# Editing a minibinder against an SMI1/KNR4 family protein

The target is an SMI1/KNR4 family protein from Micrococcales, or possibly one domain of it.

Target sequence: MTQRPALPELYERMVEAELTEIHPWALLLGDKWEHRATHIEEVFPGWEIVPFARRTDNDDVACWDGHRVVLIDDYDLMRDNGVVRRHVMREYPSMDEWLHTAVQDFIEFGPL

Starting binder sequence: DKESLLEILDNLRSAYAKLYKSANGSTEKGAKKLPTMFNILKFFASNPSYRSPFDEKFLKELASSKGDKKKLKAVMKKFFKKIKKSKKKKKKR

Here is the predicted structure of the unmutated complex.
């Protein structure tokens, strides 16, 4: 039985509004979620995080850990004494803060 | 629904693309931005409890137009006017 936290209600509201892409972010849905979640578990075993969005311009993925959003790169690993480090490149105190930043950037700088 | 939104986008696409071109130099990029912009607006109009970078009065008008294509079109034209005004301020970067 997985102990990964449930995604915030905000995520469901985004999907309902069809807000599944805010360049460069794309929500991880269906098979894309399953593939990325499997890879994250393989690389970071036991890290209780849920991927929910990826960048389309690099390999960054946004994950929910139950109380914050963490940005990680599961394809460019850091190691401490041969052991993969759970490196957080950036964090947001809530998924609402992640979304607000993504929308603000999209409005100010355009899609590309 | 999405088909209604896309129909409204098609009716307003040229106006948005022209405004986007004056601010950012590309009508094609403006047209590509429209579907995401509508979904952003739909999200915040349907979920006013989440903090939005948009004018709250504008989002209330958008929410009240739900299901009426003529009202939606009018609200979106107002939004495009606001985007043009904001982008005019930044186009000399």
């Amino acid at each position: 039985m997985t102990q990964r936290p449930a995604l915030p209600e905000l995520y469901e509201r985004m999907v309902e509004a069809e807000l599944t892409e805010i360049h460069p972010w794309a929500l991880l849905l269906g098979d894309k979620w399953e593939h990325r979640a499997t890879h994250i578990e393989e690389v970071f075993p036991g890290w209780e995080i849920v991927p929910f969005a990826r960048r389309t311009d690099n390999d960054d993925v946004a994950c929910w850990d139950g109380h914050r959003v963490v940005l990680i790169d599961d394809y460019d690993l850091m190691r401490d004494n041969g052991v993969v480090r759970r490196h957080v490149m950036r964090e947001y105190p809530s998924m609402d803060e992640w979304l607000h930043t993504a929308v603000q950037d999209f409005i100010e700088f355009g899609p590309l | 629904d999405k088909e209604s939104l896309l129909e409204i986008l098609d009716n307003l696409r040229s106006a948005y693309a022209k405004l986007y071109k004056s601010a950012n130099g590309s009508t094609e990029k403006g047209a590509k931005k429209l579907p995401t912009m509508f979904n952003i607006l739909k999200f915040f109009a349907s979920n006013p409890s989440y903090r939005s970078p948009f004018d709250e009065k504008f989002l209330k008008e958008l929410a009240s137009s739900k299901g009426d294509k003529k009202k939606l079109k009018a609200v979106m034209k107002k939004f495009f006017k606001k985007i043009k005004k904001s982008k005019k301020k930044k186009k000399k970067r």

All structures and binding outcomes described here are computed predictions, not measurements.

## 1. M37Y+F44M

In the binder's second helix, M37 rests against target F106 and I107, and F44 against target V103. Consider M37Y+F44M: relative to the starting design, predicted affinity is lowered, and the edits are dropped.

Y37 keeps both partners, but the flexible M44 finds no lasting contact. Losing this hydrophobic contact may contribute, although the bulkier tyrosine could also be responsible.

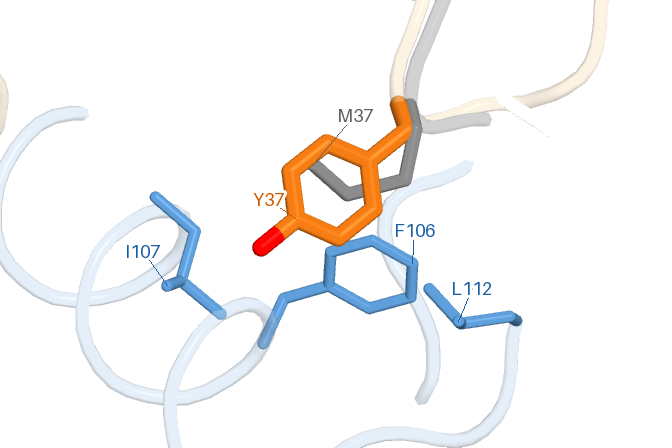
M37Y beside target F106, I107 and L112, with the old side chain gray, the new one orange and target residues blue. Throughout, dashed lines are the polar contacts of just the one model drawn; the description keeps to bonds found in a majority of the models.

## 2. I40R+N47D+P53D

Binder I40, in helix 2, touches target L19, V103 and F106. In the following loop, N47 meets target R13, and P53 meets target V103 and I107. Modelling places I40R+N47D+P53D far below the current lead, still the starting design.

The variant cannot be placed reliably on the target. Two edits put charges against a hydrophobic surface, where shedding their water would probably be costly.

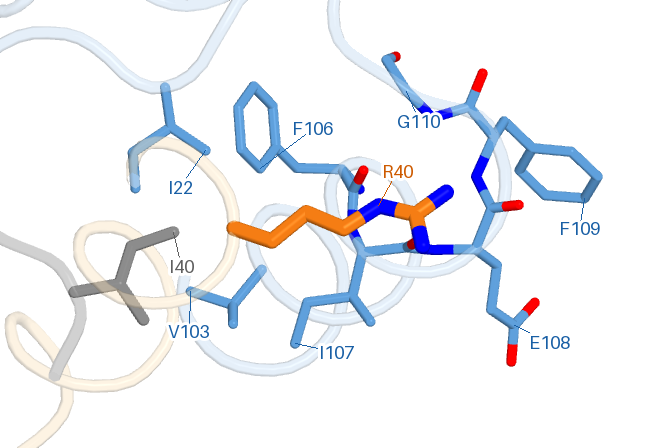
I40R laid onto the earlier pose, near target I22, V103, F106 and I107.

## 3. L19R+F80H+K87W

Binder L19 in helix 1 and F80 in helix 4 have no regular target partners, while K87, also in helix 4, grazes target E108. L19R+F80H+K87W leaves a binder predicted to be stronger, and it becomes the current lead.

The binder repositions. H80 hydrogen-bonds to the backbone of target E108 and G110 and lies against F109 and L112. W87 spreads across target H23, P24, D105 and F109, while R19 makes no contact. Recruiting helix 4 through a polar ring and a broad aromatic one plausibly explains the gain, though no edit is tested alone.

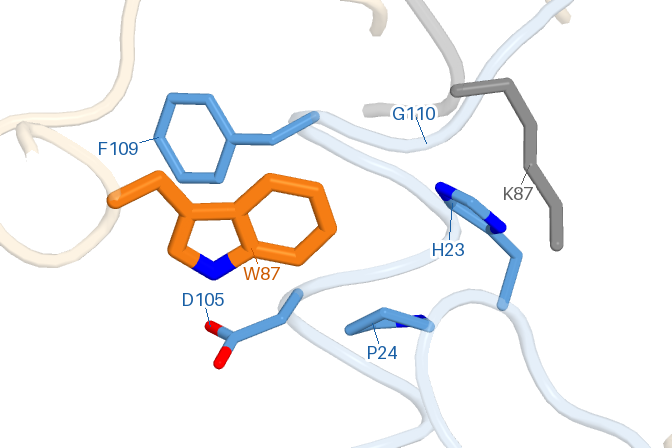
K87W near target H23, P24, D105 and F109, with the old binder laid onto the new pose.

## 4. F58L+F79L+H80Y

Binder F58, in helix 3, contacts target I107, and F79 in helix 4 brushes I107 and E108. Binder H80 holds the target's C-terminal tail. Variant F58L+F79L+H80Y behaves in the model as a severely compromised binder and is discarded.

The binder moves, and none of the new residues keeps hold of the target. The leucines offer less surface than phenylalanine, and tyrosine may be unable to reproduce histidine's hydrogen-bond geometry.

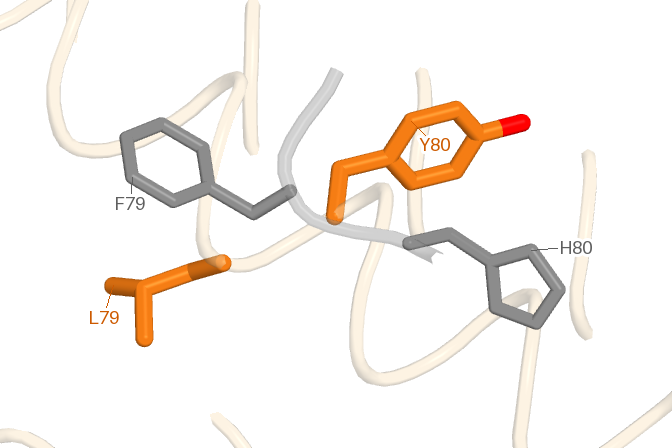
H80Y and F79L, with the old binder laid onto the new pose and no target residue close enough to draw.

## 5. N47L+F79Y

Binder loop residue N47 lies against target R13, while F79 only skims target I107 and E108. With N47L+F79Y, computed affinity falls relative to the current lead, which is retained.

L47 makes only glancing contact with target L10 and R13, and Y79 remains peripheral. Binder N39 also loses target E18 and L19. Neither new side chain appears to add useful packing, so the cost may come from disturbing the surrounding fit.

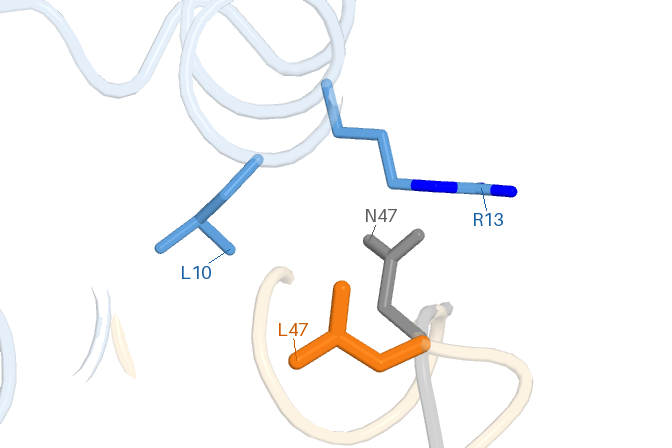
N47L beside target L10 and R13.

## 6. N39Y+F43W+K84W

In helix 2, binder N39 touches target E18 and L19 and hydrogen-bonds to the E18 backbone. Binder F43 nestles among target L10, R13, M14, A17, L19 and L99. In helix 4, K84 forms a salt bridge with target D105 and touches F109. Prediction puts N39Y+F43W+K84W below the current lead, so it is set aside.

The binder adopts a different pose. Y39 and W43 keep their neighbours, but the hydrogen bond disappears, and W84 gives up the salt bridge to lie against target E97 and H100. The three larger rings may not all fit the previous arrangement.

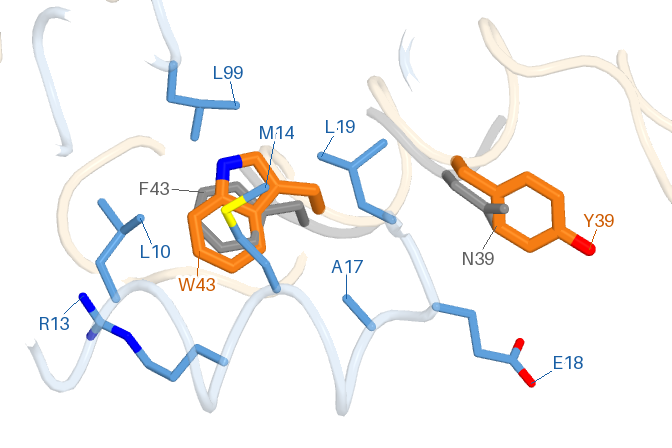
F43W and N39Y among target L10, R13, M14, A17, E18, L19 and L99.

## 7. K69L

Binder K69, in helix 4, has no consistent contact with the target. K69L yields a stronger binder in the prediction and becomes the current lead.

L69 does not reach the target either, but binder K32 now touches target L112, and binder K33 regains P111. The benefit of this single edit therefore seems indirect. Leucine favors helices and may steady the binder, but the contacts do not establish a cause.

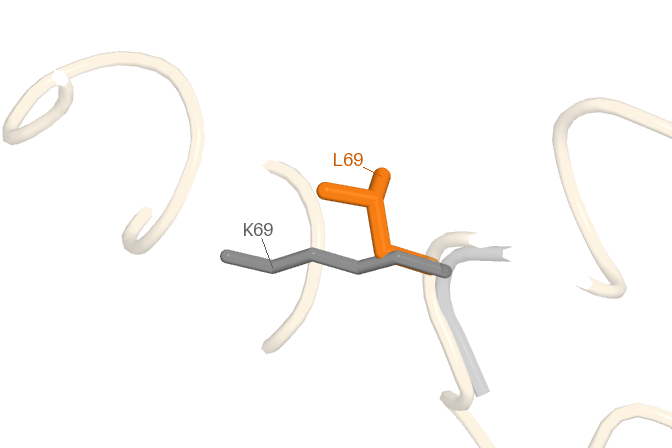
K69L, with no target residue close enough to draw.

## 8. M37Y+F44W+K89N

In the current lead, binder M37 touches target F106, F44 touches target L99, and K89 in helix 4 touches target N58. Variant M37Y+F44W+K89N is modelled as a much poorer binder and is not kept.

Y37 adds target I107 and W44 adds V103, while N89 loses contact. As the binder moves, its K33 and K42 lose hydrogen bonds to the target backbone. The extra bulk may displace helix 2. Both variants containing M37Y fare worse, but neither isolates it.

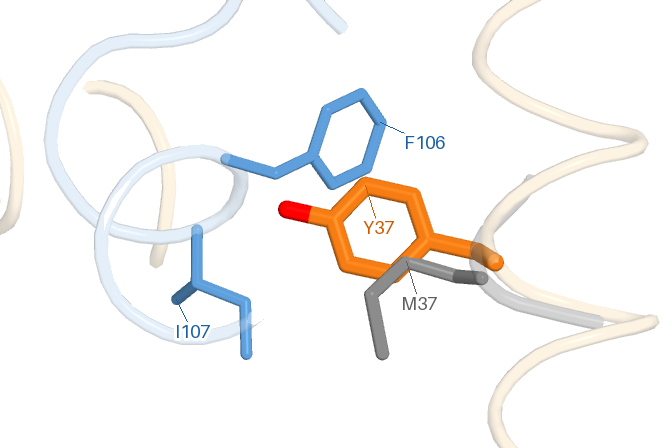
M37Y beside target F106 and I107.

## 9. N24A+N39K

Binder N24 sits in a loop without target partners, whereas N39 contacts target E18 and L19 and bonds to the E18 backbone. For N24A+N39K, predicted affinity is neither appreciably raised nor lowered, and the current lead stays.

A24 makes no contact, and K39 only grazes E18 and L19. Elsewhere, binder K91 gains a salt bridge with target D73. The N39 hydrogen bond thus seems dispensable, or at least replaceable by gains elsewhere.

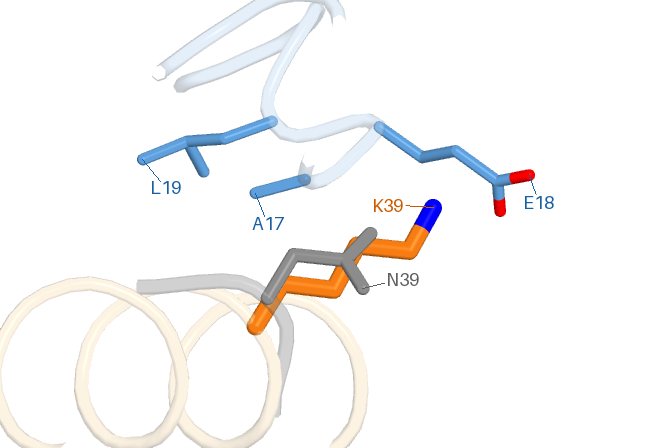
N39K beside target A17, E18 and L19.

## 10. R51N+P53W+I83Y

Binder loop residue R51 forms a salt bridge with target E97 and hydrogen bonds with H100. Nearby P53 touches target H100 and V103 and bonds through its backbone to Q104. Binder I83, in helix 4, brushes target F109. The computation ranks R51N+P53W+I83Y far below the current lead, and the edits are dropped.

In an altered pose, N51 and W53 both leave the target, while Y83 meets target H100. Asparagine lacks arginine's reach and charge, and replacing proline frees the backbone, so the loop probably loses both its grip and its shape.

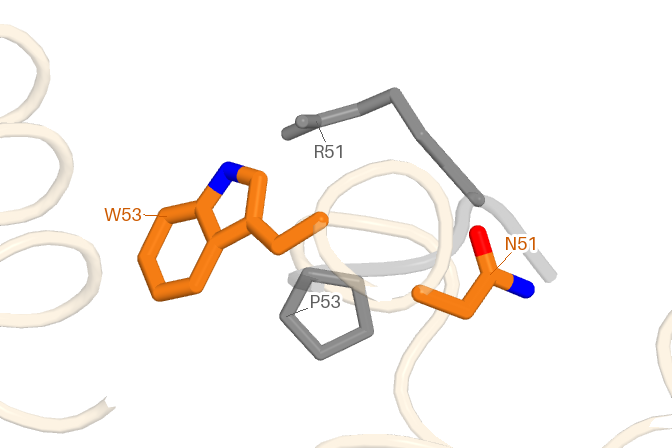
R51N and P53W, with the old binder laid onto the new pose and no target residue close enough to draw.

## 11. K73R

Binder K73, in helix 4, has no stable partner on the target. K73R leaves the binder weaker by prediction, so lysine stays.

R73 also makes no lasting contact, and binder K33 even gains a hydrogen bond to the backbone of target G110. The contacts do not explain the loss, which shows that preserving charge does not guarantee a neutral edit.

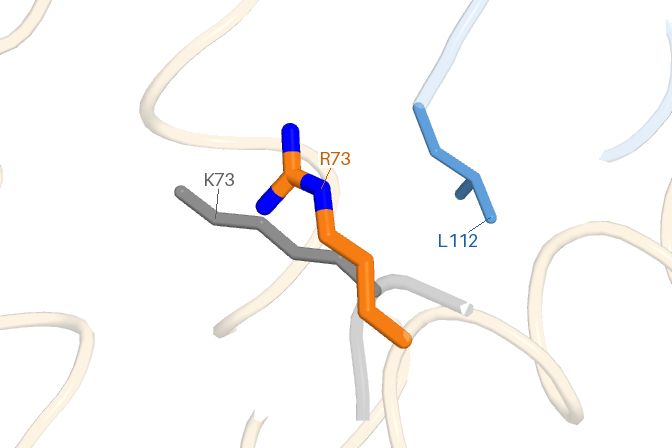
K73R near target L112, with the old binder laid onto the new pose.

## 12. K29A+E56G

Binder K29, in the loop before helix 2, lies against target L112. Binder E56, in helix 3, does not engage the target. Variant K29A+E56G is predicted to be a badly compromised binder and is rejected.

The binder settles differently, with A29 just reaching target H23 and G56 making no contact. Binder K32 loses target L112, and K42 loses its salt bridge with target E18. Alanine removes a long packing side chain and glycine tends to loosen helices, so either could contribute.

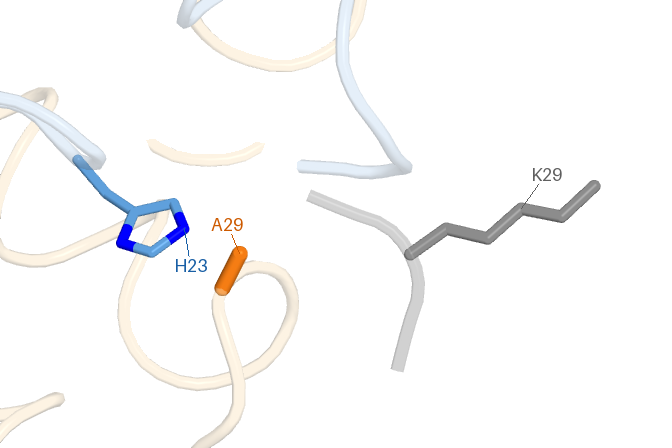
K29A near target H23, with the old binder laid onto the new pose.

## 13. K29L+F58M+K81R

Binder K29 touches target L112, and F58 touches target I107. In helix 4, K81 lies against target E108 and F109, making a salt bridge and a backbone hydrogen bond with E108. Under K29L+F58M+K81R, expected affinity drops sharply, and the current lead stands.

The new residues preserve nearly all these interactions. Elsewhere, binder F44 loses target L99, and P53 loses its bond to target Q104. These modest changes do not readily account for so large a fall.

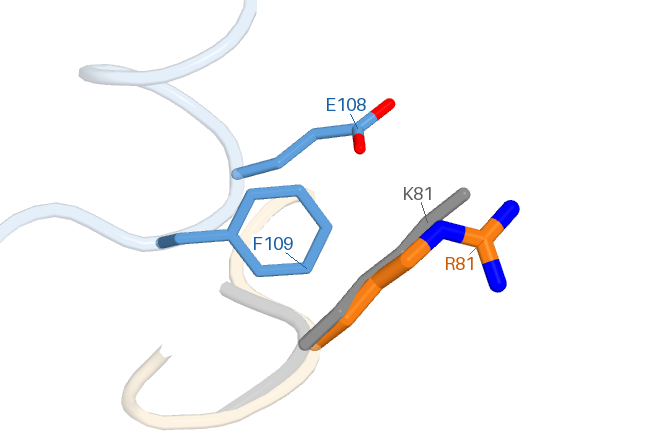
K81R beside target E108 and F109.

## 14. K33R+K73R

Binder K33, in helix 2, lies along target F106, G110 and P111 and hydrogen-bonds to the backbone of F106 and I107. Binder K73 has no target partner. Modelling places K33R+K73R far below the current lead, and neither edit is kept.

R33 bonds to the backbone of target F106, G110 and P111, and R73 to that of L112. However, binder K32, K42 and P53 all lose interactions, so the tighter hold on the tail may compromise the fit elsewhere. K73R is already unfavorable alone, so R33 cannot take all the blame.

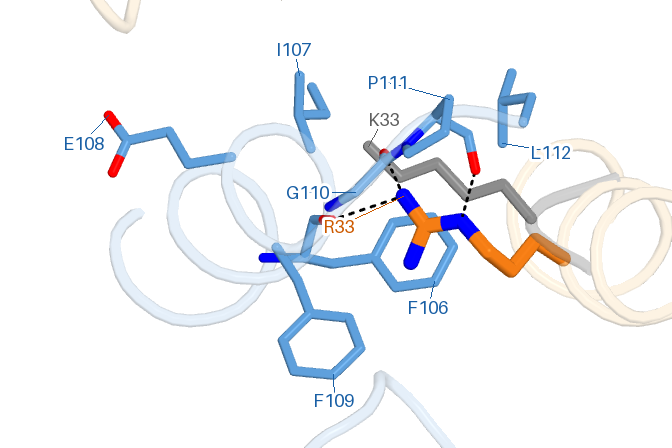
K33R beside target residues F106 through L112.

## 15. F54W+K77R+H80R

Binder loop residue F54 touches target I107, and K77 in helix 4 skims target L112. Binder H80 bonds to the backbone of target E108 and G110 and touches F109 and L112. F54W+K77R+H80R gives a far weaker binder in the model and is discarded.

W54 adds target V103 and R77 settles against L112, but R80 loses E108 and F109. Together with the H80Y variant, this suggests that compact histidine suits the position, although both tests include other edits.

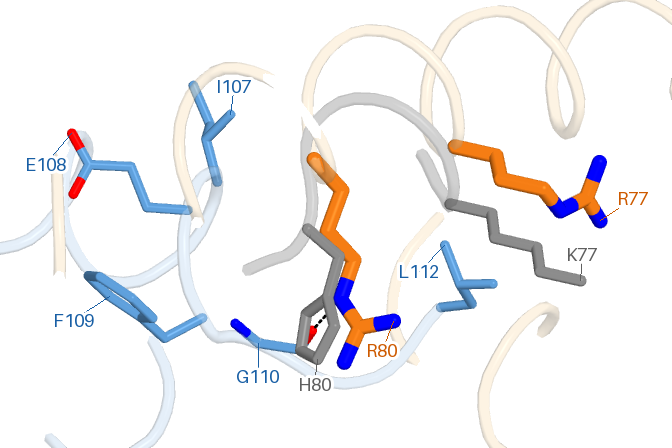
H80R and K77R near target I107, E108, F109, G110 and L112.

## 16. E28P+K33W

Binder E28 lies in the loop before helix 2, without target contacts. Binder K33 runs along target F106, G110 and P111, bonding to the backbone of F106 and I107. Variant E28P+K33W behaves in the prediction as an improved binder and becomes the current lead.

W33 covers target F106, I107, G110, P111 and L112, keeping the hydrogen bond to F106 and adding a backbone-to-backbone bond with P111. The binder repositions, bringing its L69 against target L112 and its K73 against E108. Tryptophan's broad ring probably suits this largely nonpolar surface. P28 makes no contact but may stiffen the loop, so the credit cannot be divided.

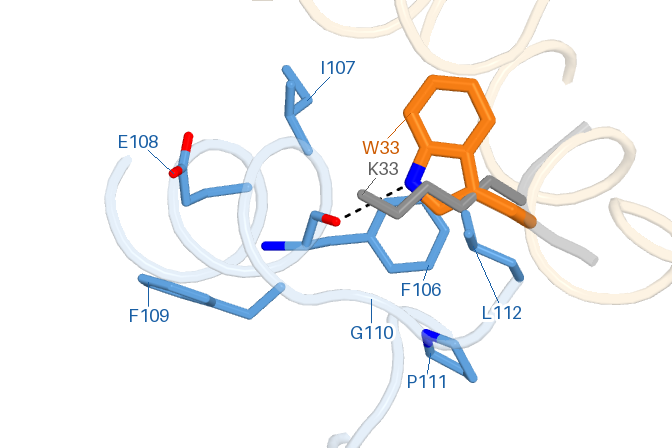
K33W beside target residues F106 through L112.

## The final design

The best design carries L19R+E28P+K33W+K69L+F80H+K87W. It is predicted to bind far better than the start, and its interface is modelled with confidence.

Final binder sequence: DKESLLEILDNLRSAYAKRYKSANGSTPKGAKWLPTMFNILKFFASNPSYRSPFDEKFLKELASSKGDLKKLKAVMKKFHKKIKKSWKKKKKR

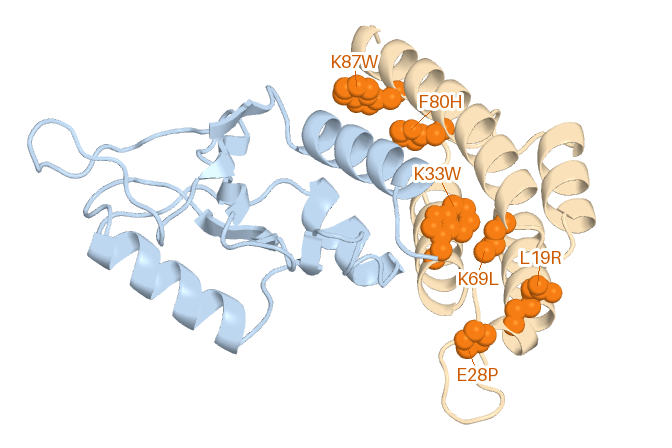
The final complex, with the target pale blue, the binder pale orange and side chains that differ from the start shown as orange spheres.

## What the predictions favor

The predictions favor a hydrophobic core supplied by binder helix 2. F43 sits among target L10, R13, M14, A17, L19 and L99, while I40 covers target L19, V103 and F106. Binder T36 also meets F106, and an aromatic W33 extends this surface to the target's tail. Binder N39 bonds to target E18 but appears less critical.

Binder helix 4 supplies a second, more polar face, whose partners change with the pose. In the final model, H80 hydrogen-bonds to target H100 and touches V103, Q104 and I107, while W87 lies across target D96, E97 and H100. Binder K73 and K77 engage target E108, K84 bonds to target Q104, and the nonpolar L69 and M76 meet target L112 and I107. A compact polar ring at 80, a large aromatic at 87 and lysines near the target's acidic E108 suit this face.

The predictions disfavor variants that put charge on the hydrophobic patch, add bulk at binder positions 37, 43 or 44, replace H80, or disrupt the loop around R51 and P53. Most of these warnings come from combined edits, so they remain tentative for single positions. Even lysine-to-arginine swaps deserve caution, and extra local contacts do not ensure better predicted binding when the rest of the interface loses its fit.